The starting design is a 79-residue minibinder of three helices, modelled against the ribosomal processing cysteine protease Prp, a bacterial enzyme that trims one of the ribosomal proteins. All structures, rankings and binding effects described here are computed; none is measured.

Target sequence, Prp: MIAVRVREDGIEISGHANYAEAGKDIVCAGVTALTQTLIRSLEHLTRDEIKYEISPGRADIHCGDLSEEGKLLVDSFFIGICQIASEFSEHVNIVQAGPEPKPREGQTKLGSAPGGAERRTL

Starting binder sequence: SGKLKKLANIEAGAAMVVIQALLNGKTSEDEIRKALEKYFDENRDELKEVLKDFGIDDDDEVDEFIELLIDTQVDVATS

Predicted complex (target, then binder):
Amino acid sequence: MIAVRVREDGIEISGHANYAEAGKDIVCAGVTALTQTLIRSLEHLTRDEIKYEISPGRADIHCGDLSEEGKLLVDSFFIGICQIASEFSEHVNIVQAGPEPKPREGQTKLGSAPGGAERRTL
Amino acid sequence: SGKLKKLANIEAGAAMVVIQALLNGKTSEDEIRKALEKYFDENRDELKEVLKDFGIDDDDEVDEFIELLIDTQVDVATS
Repeated sequence: MIAVRVREDGIEISGHANYAEAGKDIVCAGVTALTQTLIRSLEHLTRDEIKYEISPGRADIHCGDLSEEGKLLVDSFFIGICQIASEFSEHVNIVQAGPEPKPREGQTKLGSAPGGAERRTL
Repeated sequence: SGKLKKLANIEAGAAMVVIQALLNGKTSEDEIRKALEKYFDENRDELKEVLKDFGIDDDDEVDEFIELLIDTQVDVATS
């Protein structure tokens, strides 16, 4: 089971889908593709400072003080994860570990996690 | 908003293209890249519309972002 965990200061993706034999887990590949797409989109489409750590079976994204554009990208990521989870419901789970991610008041401020992020040329 | 759902559909669709290619035994970089290139070509106009909200509005910038996404997802699928 892959767990996608929402924290105040970021997102953690961990575990294994266990959909196919070792080295051929396509559900893990799809989730990783969305995760990397989120990271690249935050780096290229926003000025938000993010830090992330990627290792086998785990991704940890520190993105506390997101712009409105950054929040849009994170919300799109979760919609995409939900679409994969609907196709492979026994292999992916979304876990809300903090405040709800919806922007009810227009913004939900997550904790700040600056540092380690690459500076982008304007 | 409608643009949030459009972006999510494009991103999830690209991930599903990778999943589908791997399911069909297409595991080479070239095969996966061609599948993703076809997908983004089919969805280019919709993606370009969404990218305007991020300050990306000319075709070269759109193509650069698409290439970045394709490279990223090919690397994931073949690693």

In the starting model, the binder's helix 1 supplies much of the interface. Its L4, L7 and A8 meet target residues L72, D75, S76 and I79, while N9 hydrogen-bonds to target Q83. Farther along, A15, I19, L22 and L23 reach the target's nonpolar stretch around I26, G30 and L34. Helix 2 contributes L51 and F54, which cover target L45 and the E69 to L73 region. Helix 3 meets target residues from A29 to L45, touching them through F65, L68, L69, T72, Q73 and V76. The contact surface is thus largely nonpolar, with a few polar links. The starting design is the first incumbent, and each candidate below is compared with the incumbent of its moment.

The first candidate carries two mutations in helix 1, A8R and L22E. In the incumbent, A8 rests on target S76 and I79, and L22 on target I26. Predicted binding is much weaker, and the incumbent stays. The model gives no dependable placement, so new contacts cannot be read. A plausible reason is that both mutations put charge, and at position 8 also bulk, where small or nonpolar side chains had met the target.

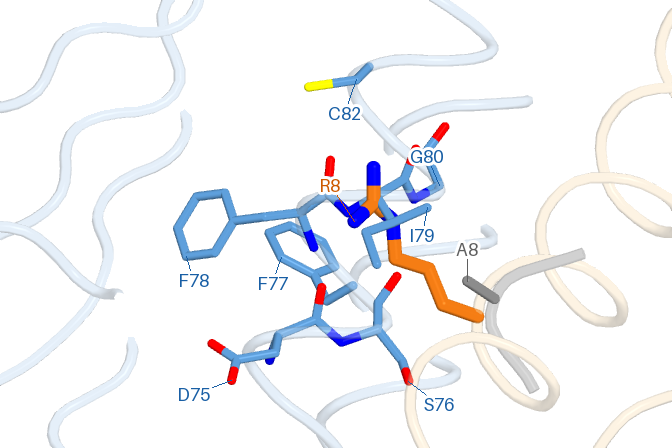
Binder mutation A8R drawn on the earlier design's pose, with the old side chain in gray, the new one in orange and target residues including S76 and I79 in blue. Dashes in these pictures mark polar contacts in a single prediction; a bond that most other predictions lack is treated as absent in the text.

The next candidate changes two helix 3 residues, F65L and L68Q. F65 covers target S41 and L45, while L68 lies against target R40 and H44. The candidate ranks far worse and is set aside. Its placement is again too uncertain to show contacts. The pair gives up an aromatic ring and a nonpolar side chain, which probably costs nonpolar contact, though the two effects cannot be separated.

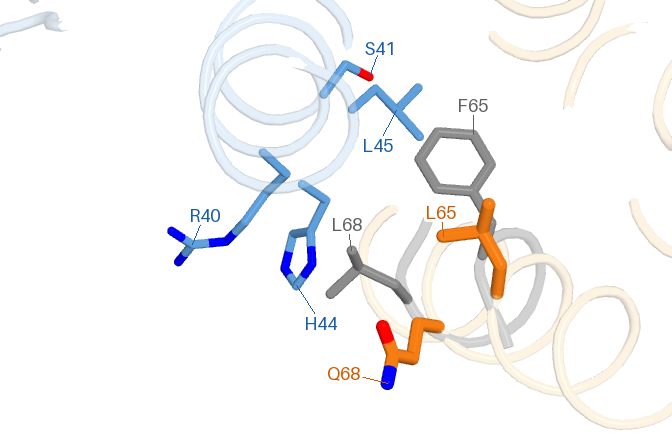
Binder mutations F65L and L68Q beside target residues R40, S41, H44 and L45.

L4P and E11R come together in helix 1. L4 touches target L72, D75, S76 and I79; E11 touches target T37. Predicted binding is much weaker, so neither mutation is kept, and no reliable pose shows what replaces the old contacts. Proline fits poorly within most helices, and E11R reverses a charge; either could contribute.

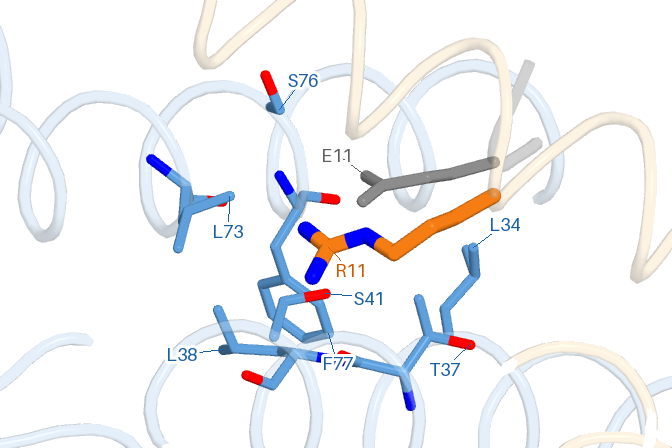
Binder mutation E11R drawn on the earlier design's pose, near target residues T37, S41 and S76.

Another candidate joins L7F in helix 1 to L68A in helix 3. L7 meets target S76, and L68 meets target R40 and H44. This pair also ranks far worse, leaving the incumbent in place. The interface cannot be modelled with confidence. One mutation adds bulk and the other removes it, so a poorer fit at either site is possible.

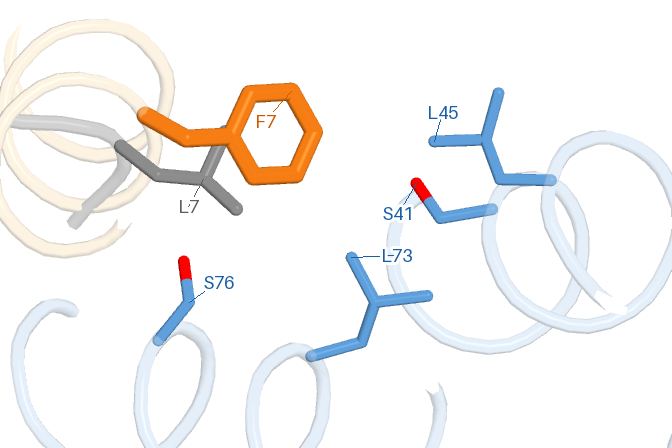
Binder mutation L7F with target residues S41, L45, L73 and S76.

E11H is tried alone. The glutamate sits in helix 1 against target T37. Predicted binding is weaker, and E11 is retained. H11 still touches T37 and gains a hydrogen bond to target S76, while the neighboring L7 picks up target L72. However, binder N9 loses its hydrogen bond to target Q83. That loss may matter, as may the loss of the acidic side chain; the added hydrogen bond evidently does not compensate.

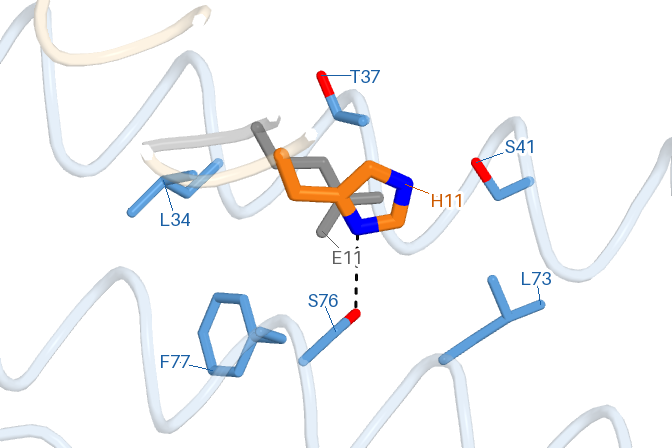
Binder mutation E11H near target residues T37, S41 and S76.

I56V, also a single mutation, lies in a loop, where I56 makes only marginal contact with target L45. The candidate ranks better and becomes the incumbent, so V56 is carried forward. Its contact with L45 is just as slight as before. Valine is a little smaller and remains nonpolar, but the contacts do not explain the gain.

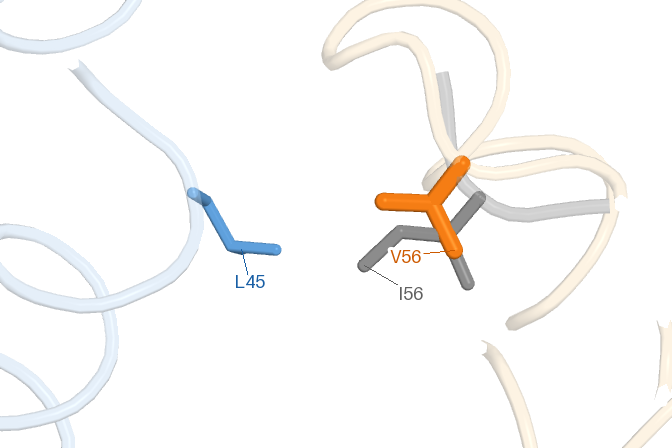
Binder mutation I56V beside target residue L45.

With V56 in place, F65Y and Q73H are introduced in helix 3. F65 covers target S41 and L45; Q73 touches target A33 and hydrogen-bonds to target T37. Predicted binding is stronger, and both mutations are carried forward. Y65 keeps the ring's contacts and adds a hydrogen bond to S41, whereas H73 keeps A33 but loses the bond to T37. Elsewhere, binder A12 gains target G80 and E64 gains target H44, while I19 loses G30 and V76 loses Q36. The tyrosine hydroxyl offers a likely benefit, since it adds polarity without giving up the aromatic ring, but the pair does not isolate it.

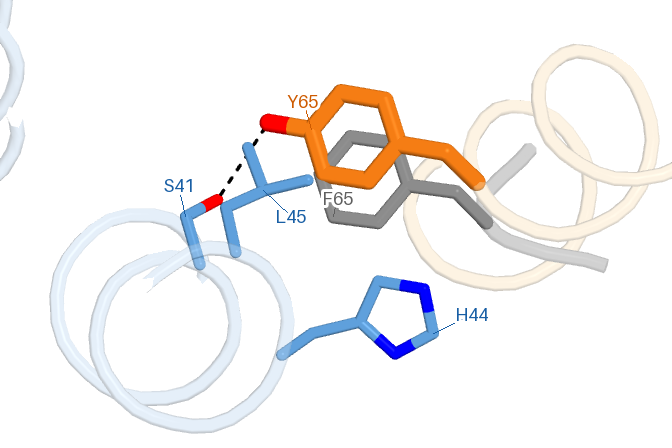
Binder mutation F65Y with target residues S41, H44 and L45.

The following candidate combines A8T in helix 1 with V76L in helix 3. A8 now rests on target S76 and I79 and makes a backbone hydrogen bond to S76; V76 touches target A29, T32 and A33. The candidate ranks far worse, and the incumbent remains. No trustworthy pose emerges. Both new side chains are larger, so crowding is a reasonable suspicion at either position.

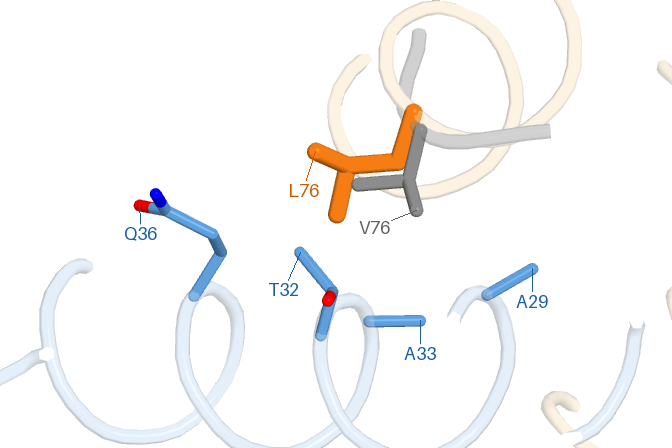
Binder mutation V76L near target residues A29, T32, A33 and Q36.

Position 8 changes again in a candidate bearing A8M and L69F. A8 has the contacts just described, and L69, in helix 3, only grazes target T37 and S41. Predicted binding is much weaker, and both mutations are dropped. The new contacts cannot be assigned. As methionine is nonpolar, polarity alone cannot account for the poor results at position 8; added size is a possible common factor, though every mutation there so far has had a partner.

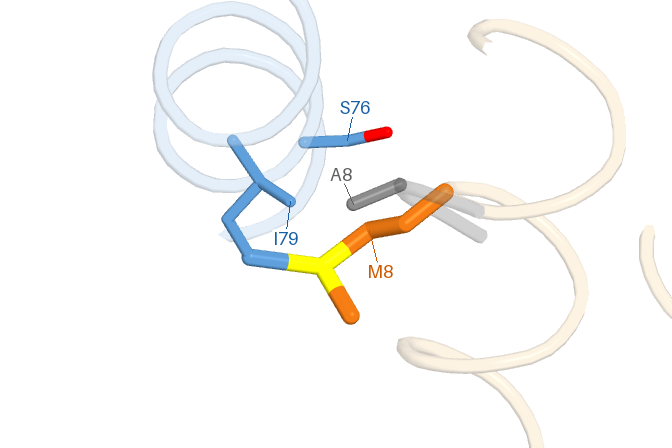
Binder mutation A8M with target residues S76 and I79.

Two helix 1 alanines then become glycine: A8G and A12G. A8 touches S76 and I79 and bonds to S76 through its backbone, while A12 touches target G80 and Q83. The candidate ranks better and becomes the incumbent with both glycines. G8 and G12 make only light contacts themselves, and E11 loses a hydrogen bond to target S76. In exchange, the backbone of G13 bonds to target Q83, and M16 gains target E87. Smaller residues may allow a closer fit, even though glycine generally makes a helix less stable.

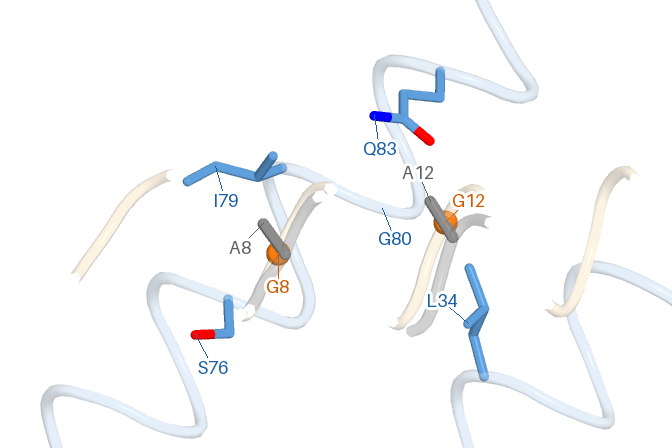
Binder mutations A8G and A12G near target residues L34, S76, I79, G80 and Q83.

L4A and L23A shorten two more helix 1 side chains. In this incumbent L4 touches target L72, and L23 touches target I26. Predicted binding is stronger, and both alanines are carried forward. A4 still meets L72 and its backbone now hydrogen-bonds to target S76; A23 merely brushes I26. Large leucines thus seem unnecessary at these sites, although the contacts do not show which mutation helps.

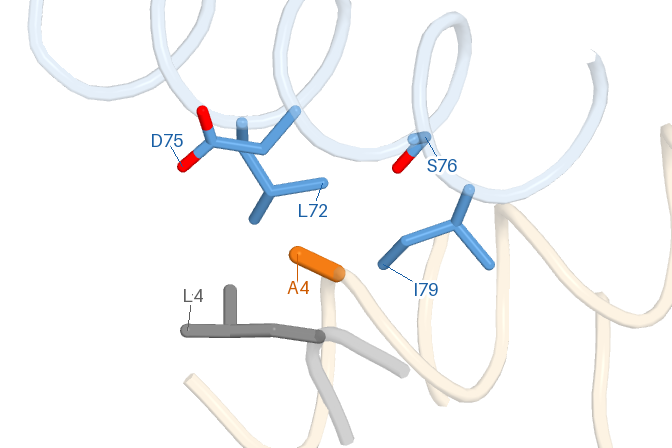
Binder mutation L4A beside target residues L72, D75, S76 and I79.

F54G in helix 2 is paired with L68Y in helix 3. F54 covers target L45, E69, L72 and L73, and L68 covers target R40 and H44. The candidate ranks far worse, so F54 and L68 stay. G54 makes only faint contact with L45 and E69, and Y68 keeps H44 but not R40. A salt bridge between binder D75 and target R40 also disappears, along with the A4 backbone bond and the E64 contact with H44; E11 regains its bond to S76. Losing the large side chain at position 54 probably exposes nonpolar target surface, but L68Y may share the cost.

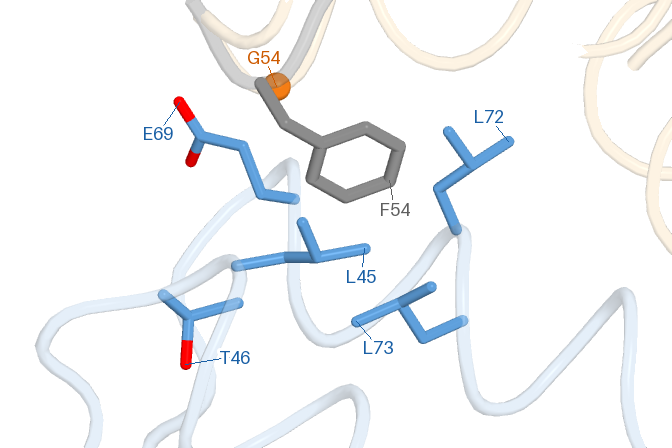
Binder mutation F54G with target residues L45, E69, L72 and L73.

E11K tests position 11 alone. E11 again sits against target T37. Predicted binding is much weaker, and the glutamate is kept. The model offers no settled pose. Like histidine and arginine here, lysine removes the acidic side chain, which suggests that the negative charge is worth keeping.

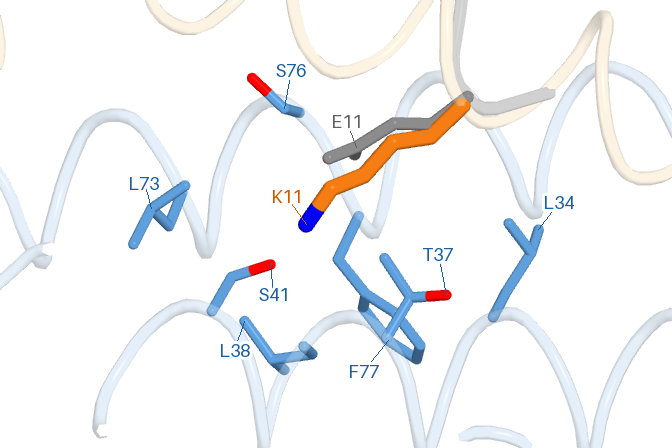
Binder mutation E11K drawn on the earlier design's pose, near target residues T37, S41 and S76.

G8A returns alanine to helix 1, accompanied by D53T in helix 2. G8 lightly touches target S76, I79, G80 and Q83, while D53 barely reaches target E69 and L72. The candidate ranks worse, and the incumbent holds. A8 recovers firmer contact with S76 and I79 and its backbone bond to S76, and T53 and K3 both gain L72. Yet the backbone bonds from A4 to S76 and from G13 to Q83 vanish, as does the M16 contact with target I84. These losses may outweigh the local gains; D53T leaves the effect of G8A uncertain.

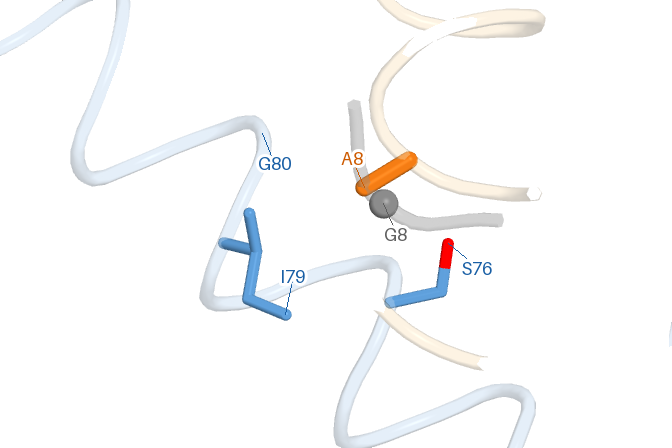
Binder mutation G8A near target residues S76, I79 and G80.

G8P in helix 1 is combined with F54L in helix 2. G8 has the same light contacts, and F54 covers L45, E69, L72 and L73. Predicted binding is weaker, and neither mutation is adopted. P8 only skims S76, while L54 keeps E69, L72 and L73 but loses L45. L7 and N9 gain contacts with target I79, and L7 also with target D75, but the backbone bonds of A4 and G13 are lost, as is E64's contact with H44. Proline's poor fit within helices and the loss of an aromatic ring are both plausible causes.

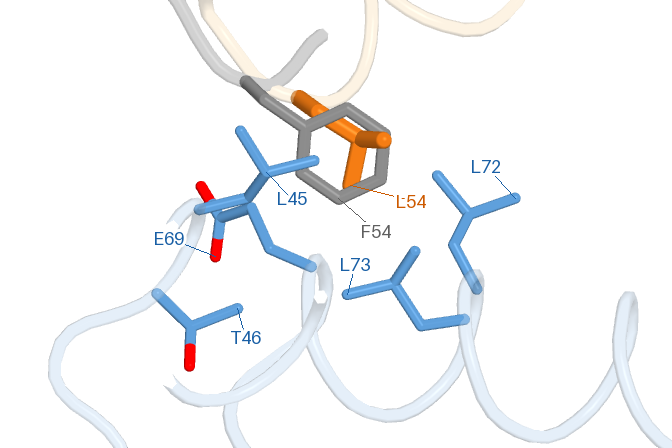
Binder mutation F54L with target residues L45, E69, L72 and L73.

N9R and M16I alter helix 1 together. N9 hydrogen-bonds to target Q83; M16 touches target I84, E87 and F88. The candidate ranks worse, and the incumbent is unchanged. R9 only grazes I79 and Q83, and I16 touches Q83 instead of its former partners, although A15 gains I84. The lost hydrogen bond and the shorter reach of isoleucine may both contribute.

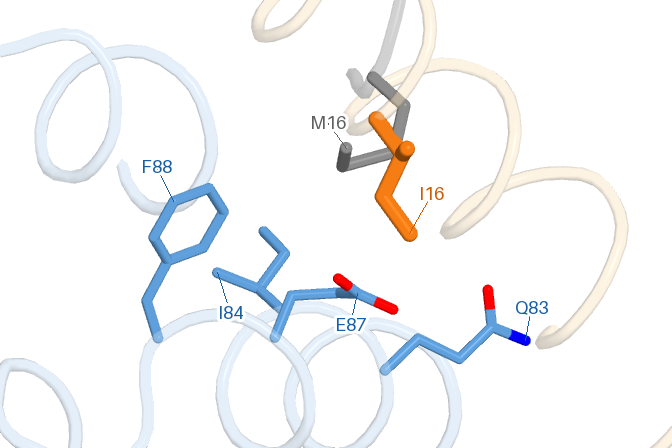
Binder mutation M16I near target residues Q83, I84, E87 and F88.

The overall best is therefore the incumbent that carries L4A, A8G, A12G, L23A, I56V, F65Y and Q73H. It ranks far better than the starting design, and its modelled interface is confident.

Final binder sequence: SGKAKKLGNIEGGAAMVVIQALANGKTSEDEIRKALEKYFDENRDELKEVLKDFGVDDDDEVDEYIELLIDTHVDVATS

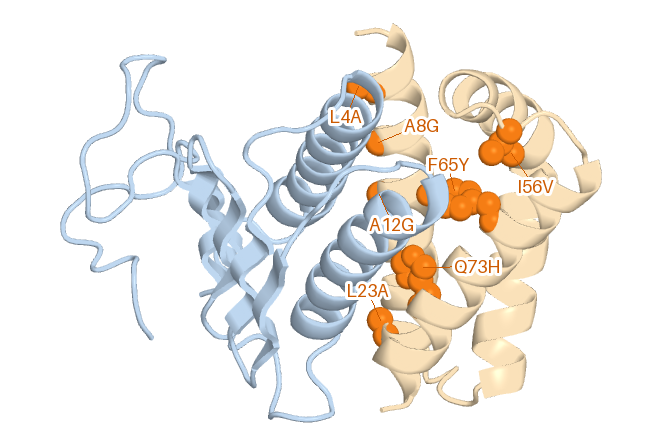
The whole final complex, with the target in pale blue, the binder in pale orange and the side chains that differ from the start shown as orange spheres.

For this target, the predictions favor a helix 1 that stays small where it runs close to S76, I79 and G80. Glycine is the best residue tried at position 8, and arginine, threonine, methionine and proline all appear in weaker candidates, though always with a partner mutation. Glycine at 12 and alanine at 4 and 23 belong to improved pairs, so their separate merits are unknown. Position 11 gives the clearest warning: keep the glutamate, since histidine and lysine each lower the ranking alone. N9 and M16 are best retained for target Q83 and the I84 to F88 patch, with the caution that they were changed only together.

On the other helices, the predictions favor a large aromatic side chain at 54 over L45, L72 and L73, and tyrosine at 65, where a ring can cover L45 while its hydroxyl bonds to S41. Leucine at 68 appears to suit R40 and H44, since the glutamine, alanine and tyrosine candidates all rank far worse, again with paired changes clouding the case. Valine at 76 fits beside A29, T32 and A33, and D75 can pair with R40. What to avoid is charge or extra bulk in the close-fitting parts of helix 1, proline within it, and the loss of broad nonpolar cover around L45 and L72.